The target is a ubiquitin-like domain-containing protein from Candidatus Kentron sp. TC.

Target sequence: MANEEIKVTLVVPPNDQHIEIELDNSFRPGEIINNLIQEDILPSIQEGYRLAIKGGNELMDRPISEQGVIVGSVLRVLPNTDAGAGLWLIFELFV

Starting antibody Fv, numbered sequentially along each chain: VH: EVQLVESGGGLVQPGGSLRLSCAASGFTFSSFVMHWVRQAPGKGLEWVASIDPEDGDTYYADSVKGRFTISADTSKNTAYLQMNSLRAEDTAVYYCARANIRIKGRYGRIFGYWGQGTLVTVSS VL: DIQMTQSPSSLSASVGDRVTITCRASQSISNKLAWYQQKPGKAPKLLIYSASTLQSGVPSRFSGSRSGTDFTLTISSLQPEDFATYYCQQGYSSSLTFGQGTKVEIK

In silico complex, binder last:
């Protein structure tokens, strides 16, 4: 599949804020997360984050275009542990 | 595929004017902040100007304020750099650049995409 | 403006050498530092952002690190295609600035 720019929506913790992004469809989930941290959308946390298609599968470390992500897809950003409550507390303590 | 193509460079006398164009394709032009970065021969990179085409906000380096004007035409997917009162120190290759990713509400200050550059020579 | 000071201005190295380039910011910029590679007659290419994160497609021999306001680009084993000029750039303020560059030449 040829590289192309696509628009997708991210659902971002802790408040499930919806953020529209546009990016090359060859980006991997980790690269997307790193750009969100670069732009201060997400704090850097030790556990890190993962992406999942909303209502679908978790994305693996491969280009998003290879995993069913297309224009208009909605992806959920999730902390990597069941300590999602812990991430919420971290936001509360440092905001 | 993202493409940025600069044009409009050339030879101009001191005090003259020149307009550079950056034709963009492969992405939603109105969504991205566009940047101009220049490089004098044998020298390093210098940021020049930026524009957000969505709201028209502009930013300039001190070295060009009052002389250069950045603009965008979203109907043509093109950013422009109008350069007036040109000086010898403005001699450079001028690049346009775009951020790695568009995130709504963020300007993108790391440049994953660059054009090929266009040469401006300011000489008597 | 935030001053970005690179060192050295140039260096000579052989294929296989470990190369280290340093960039110092005049104030805290968090981890908002990028590294670019530029070959003669070409546009710059983004290598690293957020101080240590590799851009897609960049070989793993490139790495970046941060200690306070000091940032380092390392090439663990220099390859023939790595002879180029390298620039750091802060993305912390809206008035963007680059280091003056480091030219890496063949010994």
């Amino acid at each position: 599949m040829a590289n192309e720019e696509i628009k997708v929506t991210l659902v971002v913790p802790p408040n499930d804020q919806h953020i529209e992004i546009e990016l090359d469809n060859s980006f991997r989930p980790g690269e997307i997360i790193n750009n969100l941290i670069q732009e201060d959308i997400l704090p850097s946390i030790q556990e890190g984050y993962r992406l999942a298609i909303k209502g679908g599968n978790e994305l693996m470390d491969r280009p998003i275009s290879e995993q069913g992500v297309i224009v208009g897809s909605v992806l959920r950003v999730l902390p990597n542990t069941d300590a999602g409550a812990g991430l919420w507390l971290i936001f509360e303590l440092f905001v | 595929e993202v493409q940025l193509v600069e044009s409009g460079g050339g030879l101009v006398q001191p005090g003259g004017s020149l307009r550079l164009s950056c034709a963009a394709s492969g992405f939603t032009f109105s969504s991205f902040v566009m940047h101009w970065v220049r490089q004098a021969p044998g020298k390093g990179l210098e940021w020049v100007a930026s524009i957000d085409p969505e709201d028209g906000d502009t930013y300039y380096a001190d070295s060009v304020k009052g002389r250069f004007t950045i603009s965008a035409d979203t109907s043509k997917n093109t950013a422009y750099l109008q350069m007036n009162s040109l000086r010898a120190e403005d001699t450079a290759v001028y690049y346009c650049a775009r951020a790695n990713i568009r995130i709504k509400g963020r300007y993108g200050r790391i440049f994953g995409y660059w054009g090929q550059g266009t040469l401006v020579t300011v000489s008597s | 403006d935030i001053q970005m000071t690179q060192s050295p201005s140039s260096l000579s190295a052989s294929v296989g050498d470990r190369v280290t380039i340093t960039c110092r910011a005049s104030q805290s910029i968090s981890n908002k530092l990028a590294w670019y590679q530029q070959k003669p007659g070409k546009a710059p290419k983004l290598l690293i952002y957020s101080a240590s994160t590799l851009q897609s497609g960049v070989p793993s021999r490139f790495s970046g690190s941060r200690s306070g306001t000091d940032f380092t680009l390392t090439i663990s084993s220099l390859q023939p295609e790595d002879f180029a000029t390298y620039y750091c750039q802060q993305g912390y303020s809206s008035s963007l600035t680059f280091g003056q560059g480091t030219k890496v030449e063949i010994k």

All structures and effects described here come from computational prediction, not measurement, and real binding may differ.

Step 1 mutates VH phenylalanine 32 to tyrosine, VH isoleucine 110 to threonine and VL lysine 32 to tyrosine. As a result, much predicted affinity is lost. In the starting design, which remains the reference (the best so far), VH Phe32 rests against target Glu22 and VH Ile110 against target Gln38. VL Lys32 hydrogen-bonds to the target Gln38 backbone and forms a salt bridge with target Asp40, which neutral tyrosine cannot do. The variant has no reliable placement.

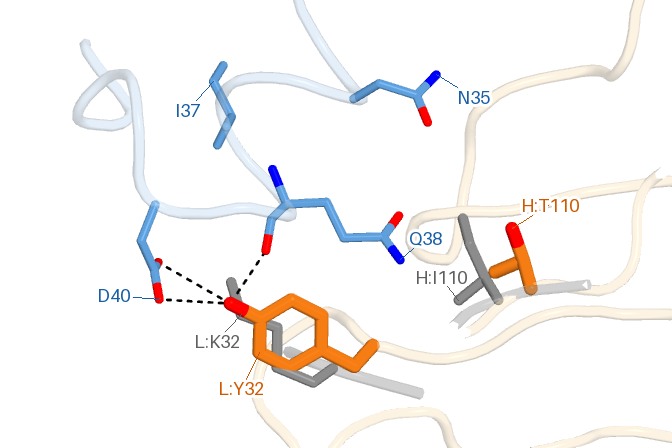
VL lysine 32 to tyrosine and VH isoleucine 110 to threonine near target Gln38 and Asp40, with old side chains gray, new ones orange and target residues blue. In every panel, a dashed line is a polar contact in that particular model; only those that persist from model to model count as bonds in the text.

Step 2, VH isoleucine 110 to threonine with VL lysine 32 to arginine, is likely a setback. The smaller, polar VH Thr110 loses hold of target Gln38. VL Arg32 lies against that residue but makes neither the lysine's hydrogen bond nor its salt bridge, despite keeping the charge.

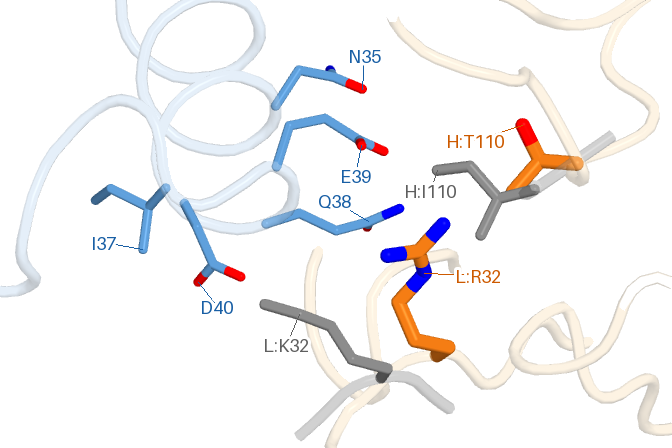
VL lysine 32 to arginine and VH isoleucine 110 to threonine, with target Gln38, Glu39 and Asp40.

The step 3 variant, with VH phenylalanine 32 to tyrosine, VH glycine 108 to serine and VL lysine 32 to tyrosine, is modelled as a far weaker binder. VH Gly108 only grazes target Glu39 in the reference. As in step 1, no dependable complex emerges, casting suspicion on the shared tyrosines without separating them.

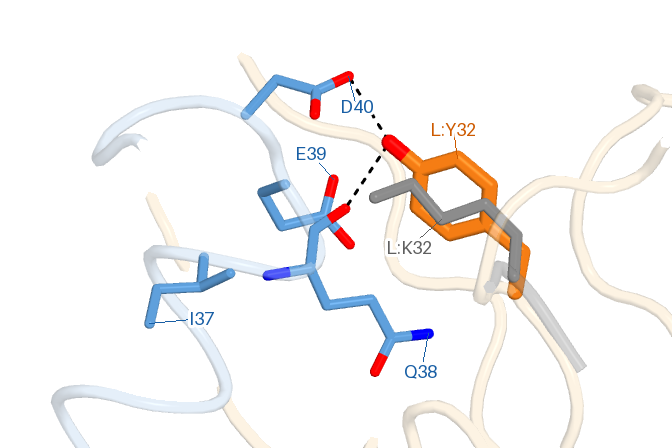
VL lysine 32 to tyrosine, with target Gln38, Glu39 and Asp40.

Should the binder carry VH glycine 108 to serine, VH tyrosine 113 to histidine and VL tyrosine 49 to histidine (step 4), its affinity is expected to fall. Both VH positions stay marginal. Framework residue VL Tyr49 lies against helical target Asn34 and Asn35 and hydrogen-bonds to the latter, whereas the smaller histidine only brushes the helix, a plausible source of the loss.

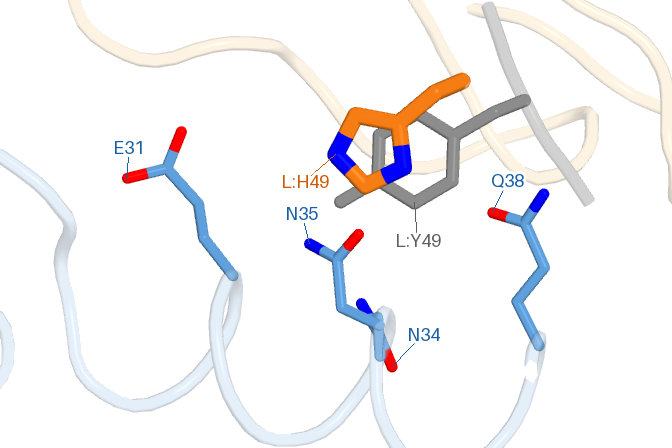
VL tyrosine 49 to histidine, with target Glu31, Asn34 and Asn35.

Step 5 sets VH glycine 108 to proline, VH phenylalanine 111 to leucine and VL lysine 32 to arginine against the reference, and the variant is predicted to bind tighter. VH Pro108 packs against target Glu39 and may stiffen CDR-H3. VL Arg32 now keeps the lysine's bonds to target Gln38 and Asp40 while also resting on Gln38. VH position 111 makes no lasting contact with either side chain. All three mutations enter the reference.

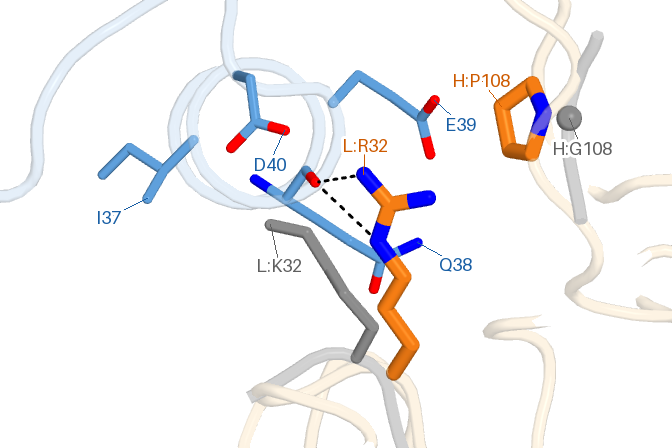
VL lysine 32 to arginine and VH glycine 108 to proline, with target Gln38, Glu39 and Asp40.

Carrying VH glutamate 54 to tyrosine, VH proline 108 to serine and VL glutamine 55 to leucine (step 6), the binder is predicted to be far weaker than the reference. VH Glu54 and VL Gln55 have little or no target contact, so the clearest loss is the proline that meets target Glu39. The variant's placement is too uncertain to confirm this.

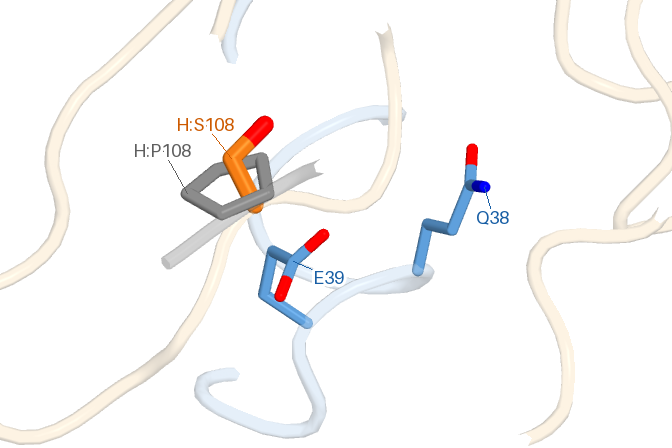
VH proline 108 to serine, with target Gln38 and Glu39.

Step 7 mutates VH isoleucine 103 to valine, VH tyrosine 107 to asparagine and VL tyrosine 49 to glutamine, and much computed affinity is lost. VH Ile103 spans target Ile21 on a strand and Asn35 on the helix, but the shorter valine reaches only Ile21. VL Gln49 trades the tyrosine's packing and hydrogen bond at target Glu31 for a hydrogen bond to target Asn35. VH position 107 stays peripheral. Reduced packing may explain the decline.

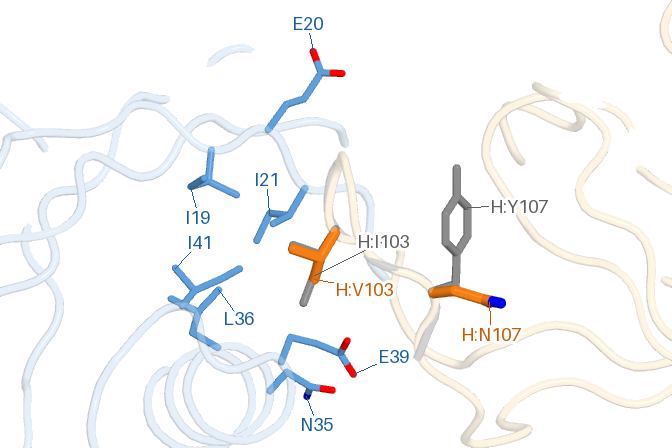
VH isoleucine 103 to valine and tyrosine 107 to asparagine, with target Ile21, Asn35 and Glu39.

Step 8, combining VH lysine 104 to arginine, VH proline 108 to serine and VL arginine 32 to tyrosine, is likely a major setback. VH Lys104 pairs with target Glu20 through its backbone, which arginine could also do. The other mutations remove the ring beside target Glu39 and the charge facing target Asp40, making them likelier causes, although no reliable complex is obtained.

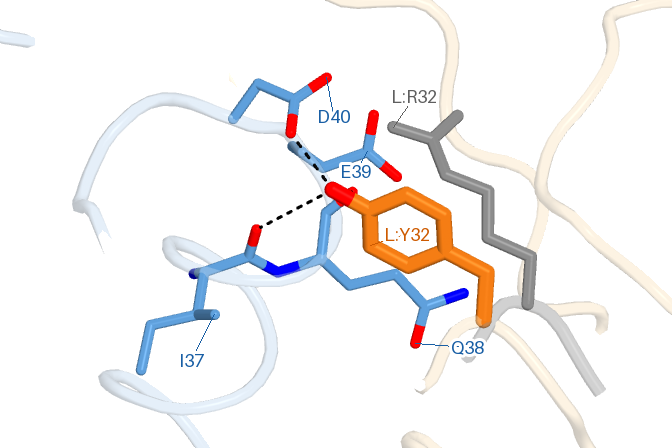
VL arginine 32 to tyrosine, with target Gln38, Glu39 and Asp40.

With VH glycine 26 to alanine, VH isoleucine 103 to lysine and VH proline 108 to glycine, the step 9 variant is modelled as much weaker. Its binding position is unresolved. VH Gly26 merely skims target Glu5, but VH Lys103 would put a charge against hydrophobic target Ile21, and glycine gives up the proline's packing on target Glu39.

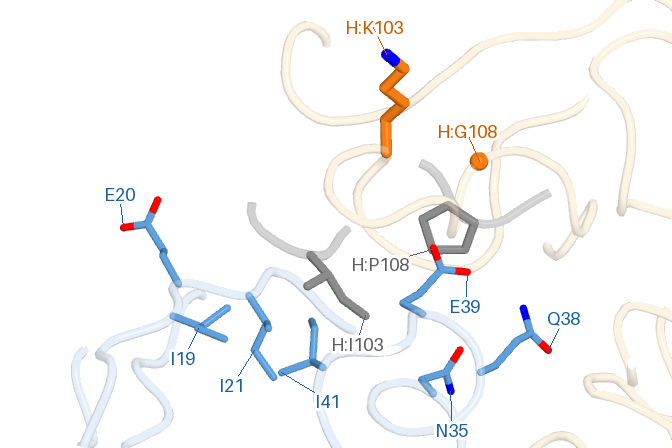
VH isoleucine 103 to lysine and proline 108 to glycine, overlaid on the reference pose near target Ile21, Asn35 and Glu39.

Should the binder carry VL arginine 32 to lysine and VL threonine 53 to lysine (step 10), its affinity is expected to rise. VL Lys32 retains only packing on target Gln38. VL Lys53 still rests on target Asn34 but loses the threonine's hydrogen bond there and its contact with target Glu31. These losses do not explain the gain, though added positive charge may suit the acidic target, and VH packing on target Glu5, Lys7 and Glu39 returns. This variant becomes the reference.

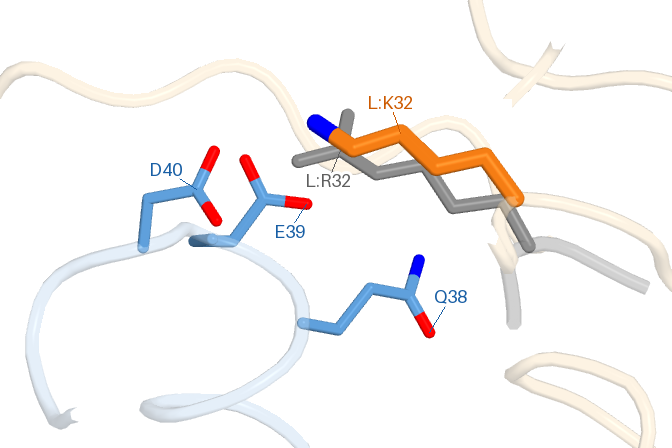
VL arginine 32 to lysine, with target Gln38, Glu39 and Asp40.

Step 11 compares VH isoleucine 103 to serine plus VH lysine 104 to asparagine with the reference, and the variant is predicted to bind far more weakly. It finds no trustworthy placement. Small, polar serine probably cannot replace the isoleucine's packing on target Ile21, Asn35 and Glu39, while asparagine removes a positive charge beside target Glu20.

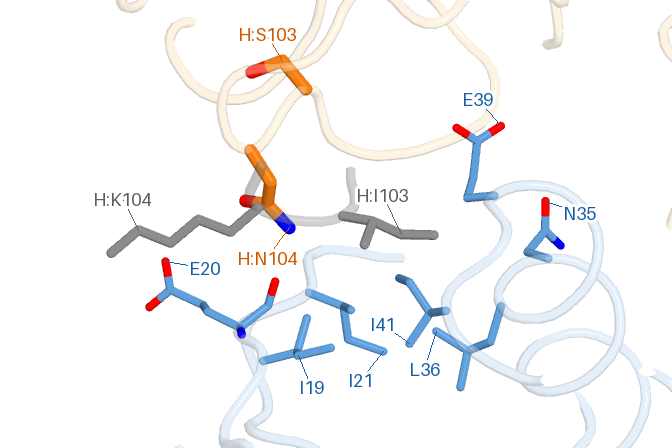
VH isoleucine 103 to serine and lysine 104 to asparagine, overlaid on the reference pose near target Glu20, Ile21 and Asn35.

Carrying VH tyrosine 107 to phenylalanine, VL lysine 32 to glutamine and VL serine 50 to threonine (step 12), the binder is expected to be much weaker. VH position 107 remains marginal. VL Gln32 gains a hydrogen bond to the target Gln38 backbone but is uncharged, and VL Thr50 keeps its side-chain bond to target Gln38 while losing its backbone one. Further away, VH Thr28 loosens from target Lys7 and Glu22, and VH Arg102 approaches the like-charged Lys7, suggesting a wider disturbance.

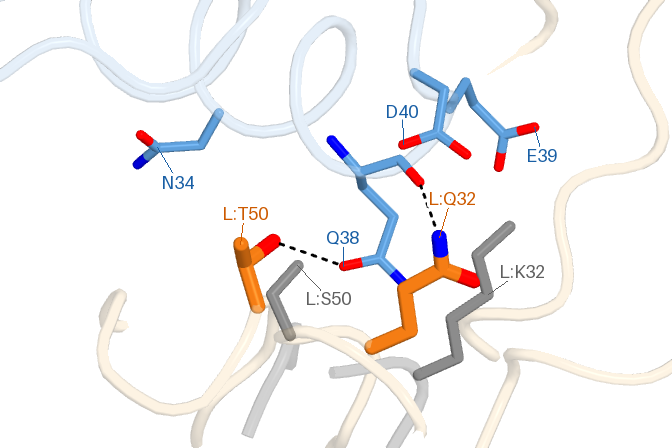
VL lysine 32 to glutamine and serine 50 to threonine, with target Asn34, Gln38 and Asp40.

Step 13 mutates VH serine 31 to asparagine, phenylalanine 32 to leucine and arginine 106 to glycine, and predicted affinity drops sharply. Both CDR-H1 positions disengage from target Glu22. VH Arg106 hydrogen-bonds to the target Glu39 backbone and lies along target Glu39 and Ile41, and glycine, lacking a side chain, keeps none of this.

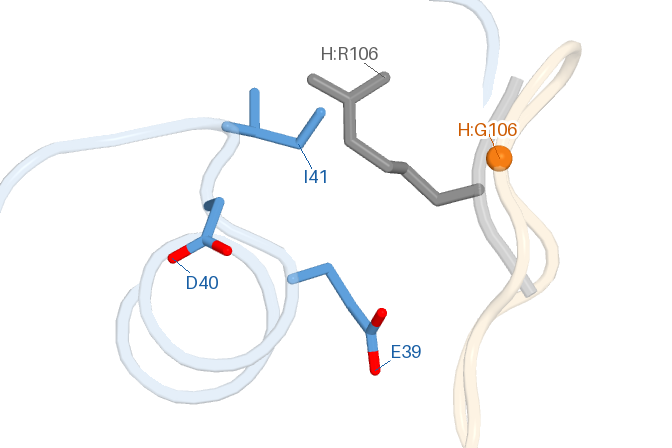
VH arginine 106 to glycine, with target Glu39, Asp40 and Ile41.

Step 14, VH threonine 28 to isoleucine with VH arginine 98 to isoleucine, is likely a large setback. VH Thr28 rests on target Lys7 and hydrogen-bonds to target Glu22 through both backbone and hydroxyl, while VH Arg98 forms a salt bridge with target Glu5. Isoleucine offers neither hydroxyl nor charge, which may explain why the modelled complex is unreliable.

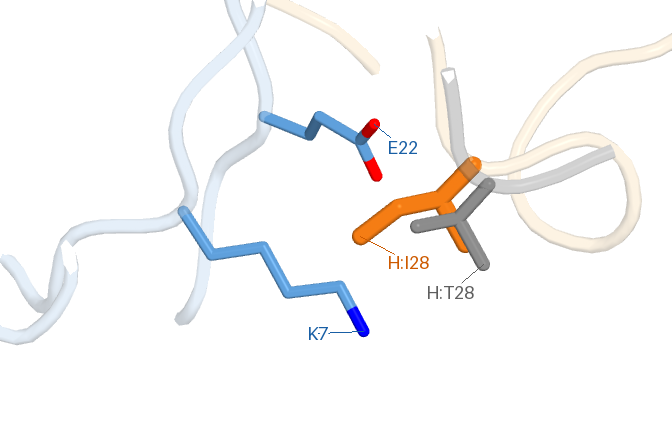
VH threonine 28 to isoleucine, overlaid on the reference pose near target Lys7 and Glu22.

The step 15 variant, with VH arginine 98 to asparagine, arginine 102 to tyrosine and tyrosine 113 to aspartate, is modelled as far weaker. Its placement is uncertain. VH Arg102 pairs with target Glu22 through its backbone, which tyrosine need not disturb. However, the salt bridge to target Glu5 is again removed, and VH Asp113 may be repelled by nearby target Glu5 and Asp24.

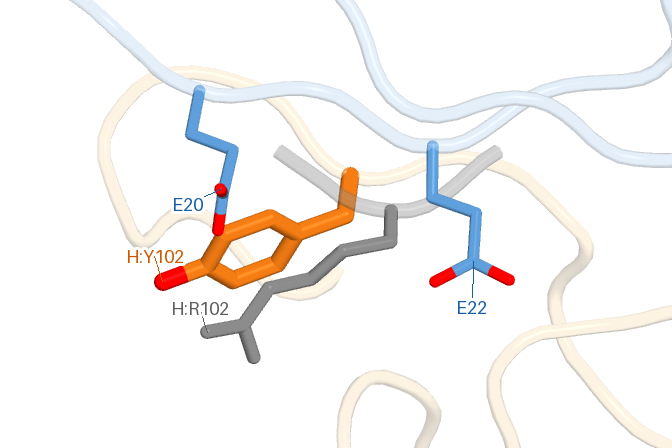
VH arginine 102 to tyrosine, overlaid on the reference pose near target Glu20 and Glu22.

Should the binder carry VH arginine 106 to serine, VL tyrosine 49 to asparagine and VL serine 56 to leucine (step 16), its affinity is expected to fall steeply. No convincing complex forms. The shorter side chains probably cannot reach target Glu39 and Ile41 as VH Arg106 does, or cover target Asn34 as VL Tyr49 does. VL Leu56 could in principle keep the serine's backbone bond to target Glu31.

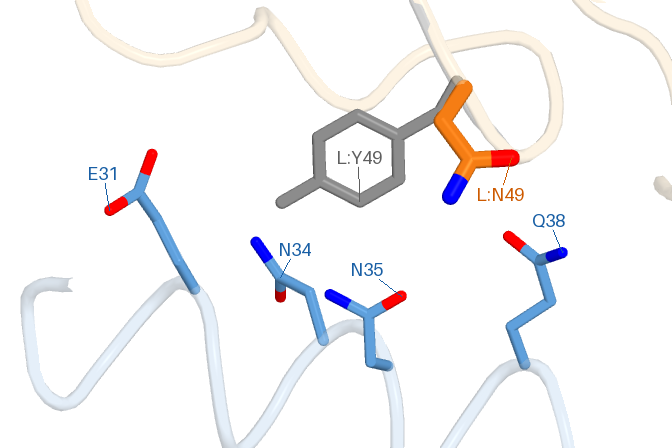
VL tyrosine 49 to asparagine, overlaid on the reference pose near target Glu31, Asn34 and Asn35.

Step 17 sets VH arginine 102 to tyrosine, VH lysine 104 to arginine and VL lysine 32 to arginine against the reference, and the variant is predicted to bind tighter. Both VH residues keep their backbone pairing with the target strand. VH Tyr102 extends its packing from target Glu22 to Glu20 and Ile21, and VH Arg104 adds a salt bridge to target Glu20. VL Arg32 regains the target Gln38 backbone and forms salt bridges with target Glu39 and Asp40. All three are kept, suggesting that the losses in steps 8 and 15 came from the accompanying mutations.

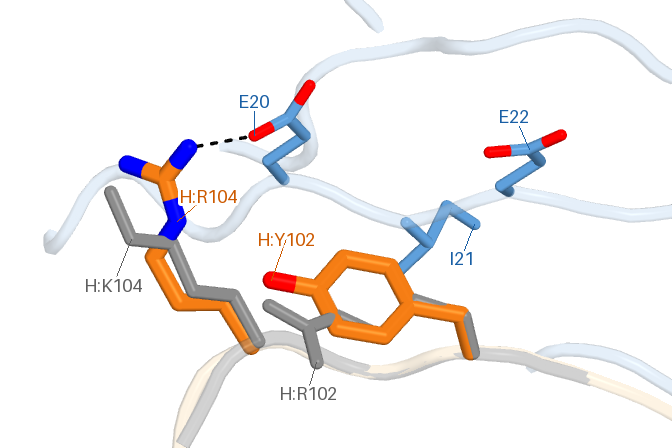
VH arginine 102 to tyrosine and lysine 104 to arginine, with target Glu20, Ile21 and Glu22.

This variant is the best overall and is predicted to bind far better than the start, with a confidently modelled interface. It carries VH Tyr102, Arg104, Pro108 and Leu111, and VL Arg32 and Lys53.

Final sequence: VH: EVQLVESGGGLVQPGGSLRLSCAASGFTFSSFVMHWVRQAPGKGLEWVASIDPEDGDTYYADSVKGRFTISADTSKNTAYLQMNSLRAEDTAVYYCARANIYIRGRYPRILGYWGQGTLVTVSS VL: DIQMTQSPSSLSASVGDRVTITCRASQSISNRLAWYQQKPGKAPKLLIYSASKLQSGVPSRFSGSRSGTDFTLTISSLQPEDFATYYCQQGYSSSLTFGQGTKVEIK

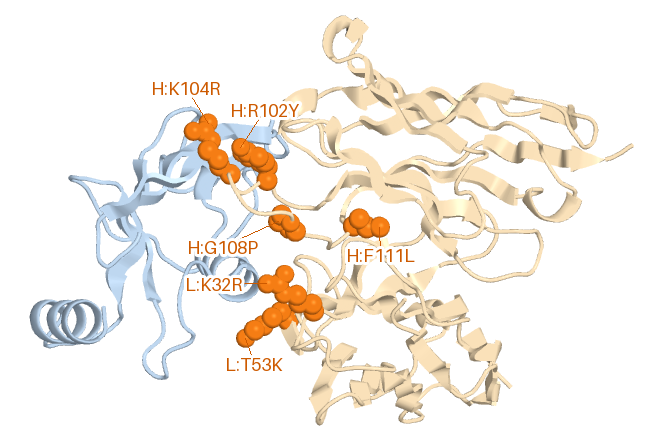
The whole final complex, with the target pale blue, the binder pale orange and side chains differing from the start as orange spheres.

The predictions favor a CDR-H3 that pairs with the target strand from Glu20 to Glu22, with tyrosine at VH 102, isoleucine at VH 103 spanning target Ile21 and Asn35, and arginine at VH 104. They favor positive side chains toward the target's other acidic sites as well: VH Arg98 at Glu5, VH Arg106 at Glu39, and arginine or lysine at VL 32 near Asp40. Packing on the target helix comes from VH Pro108, VH Ile110 and VL Tyr49, while VL Ser50 hydrogen-bonds to target Gln38, and VH Thr28 and Phe32 hold target Glu22. Because mutations were always combined, individual contributions remain inferred. On that basis, the predictions disfavor neutralizing VL 32, VH 98 or VH 106, shrinking or charging VH 103, placing serine at VH 108 or threonine at VH 110, and replacing VL Tyr49 with a smaller polar residue.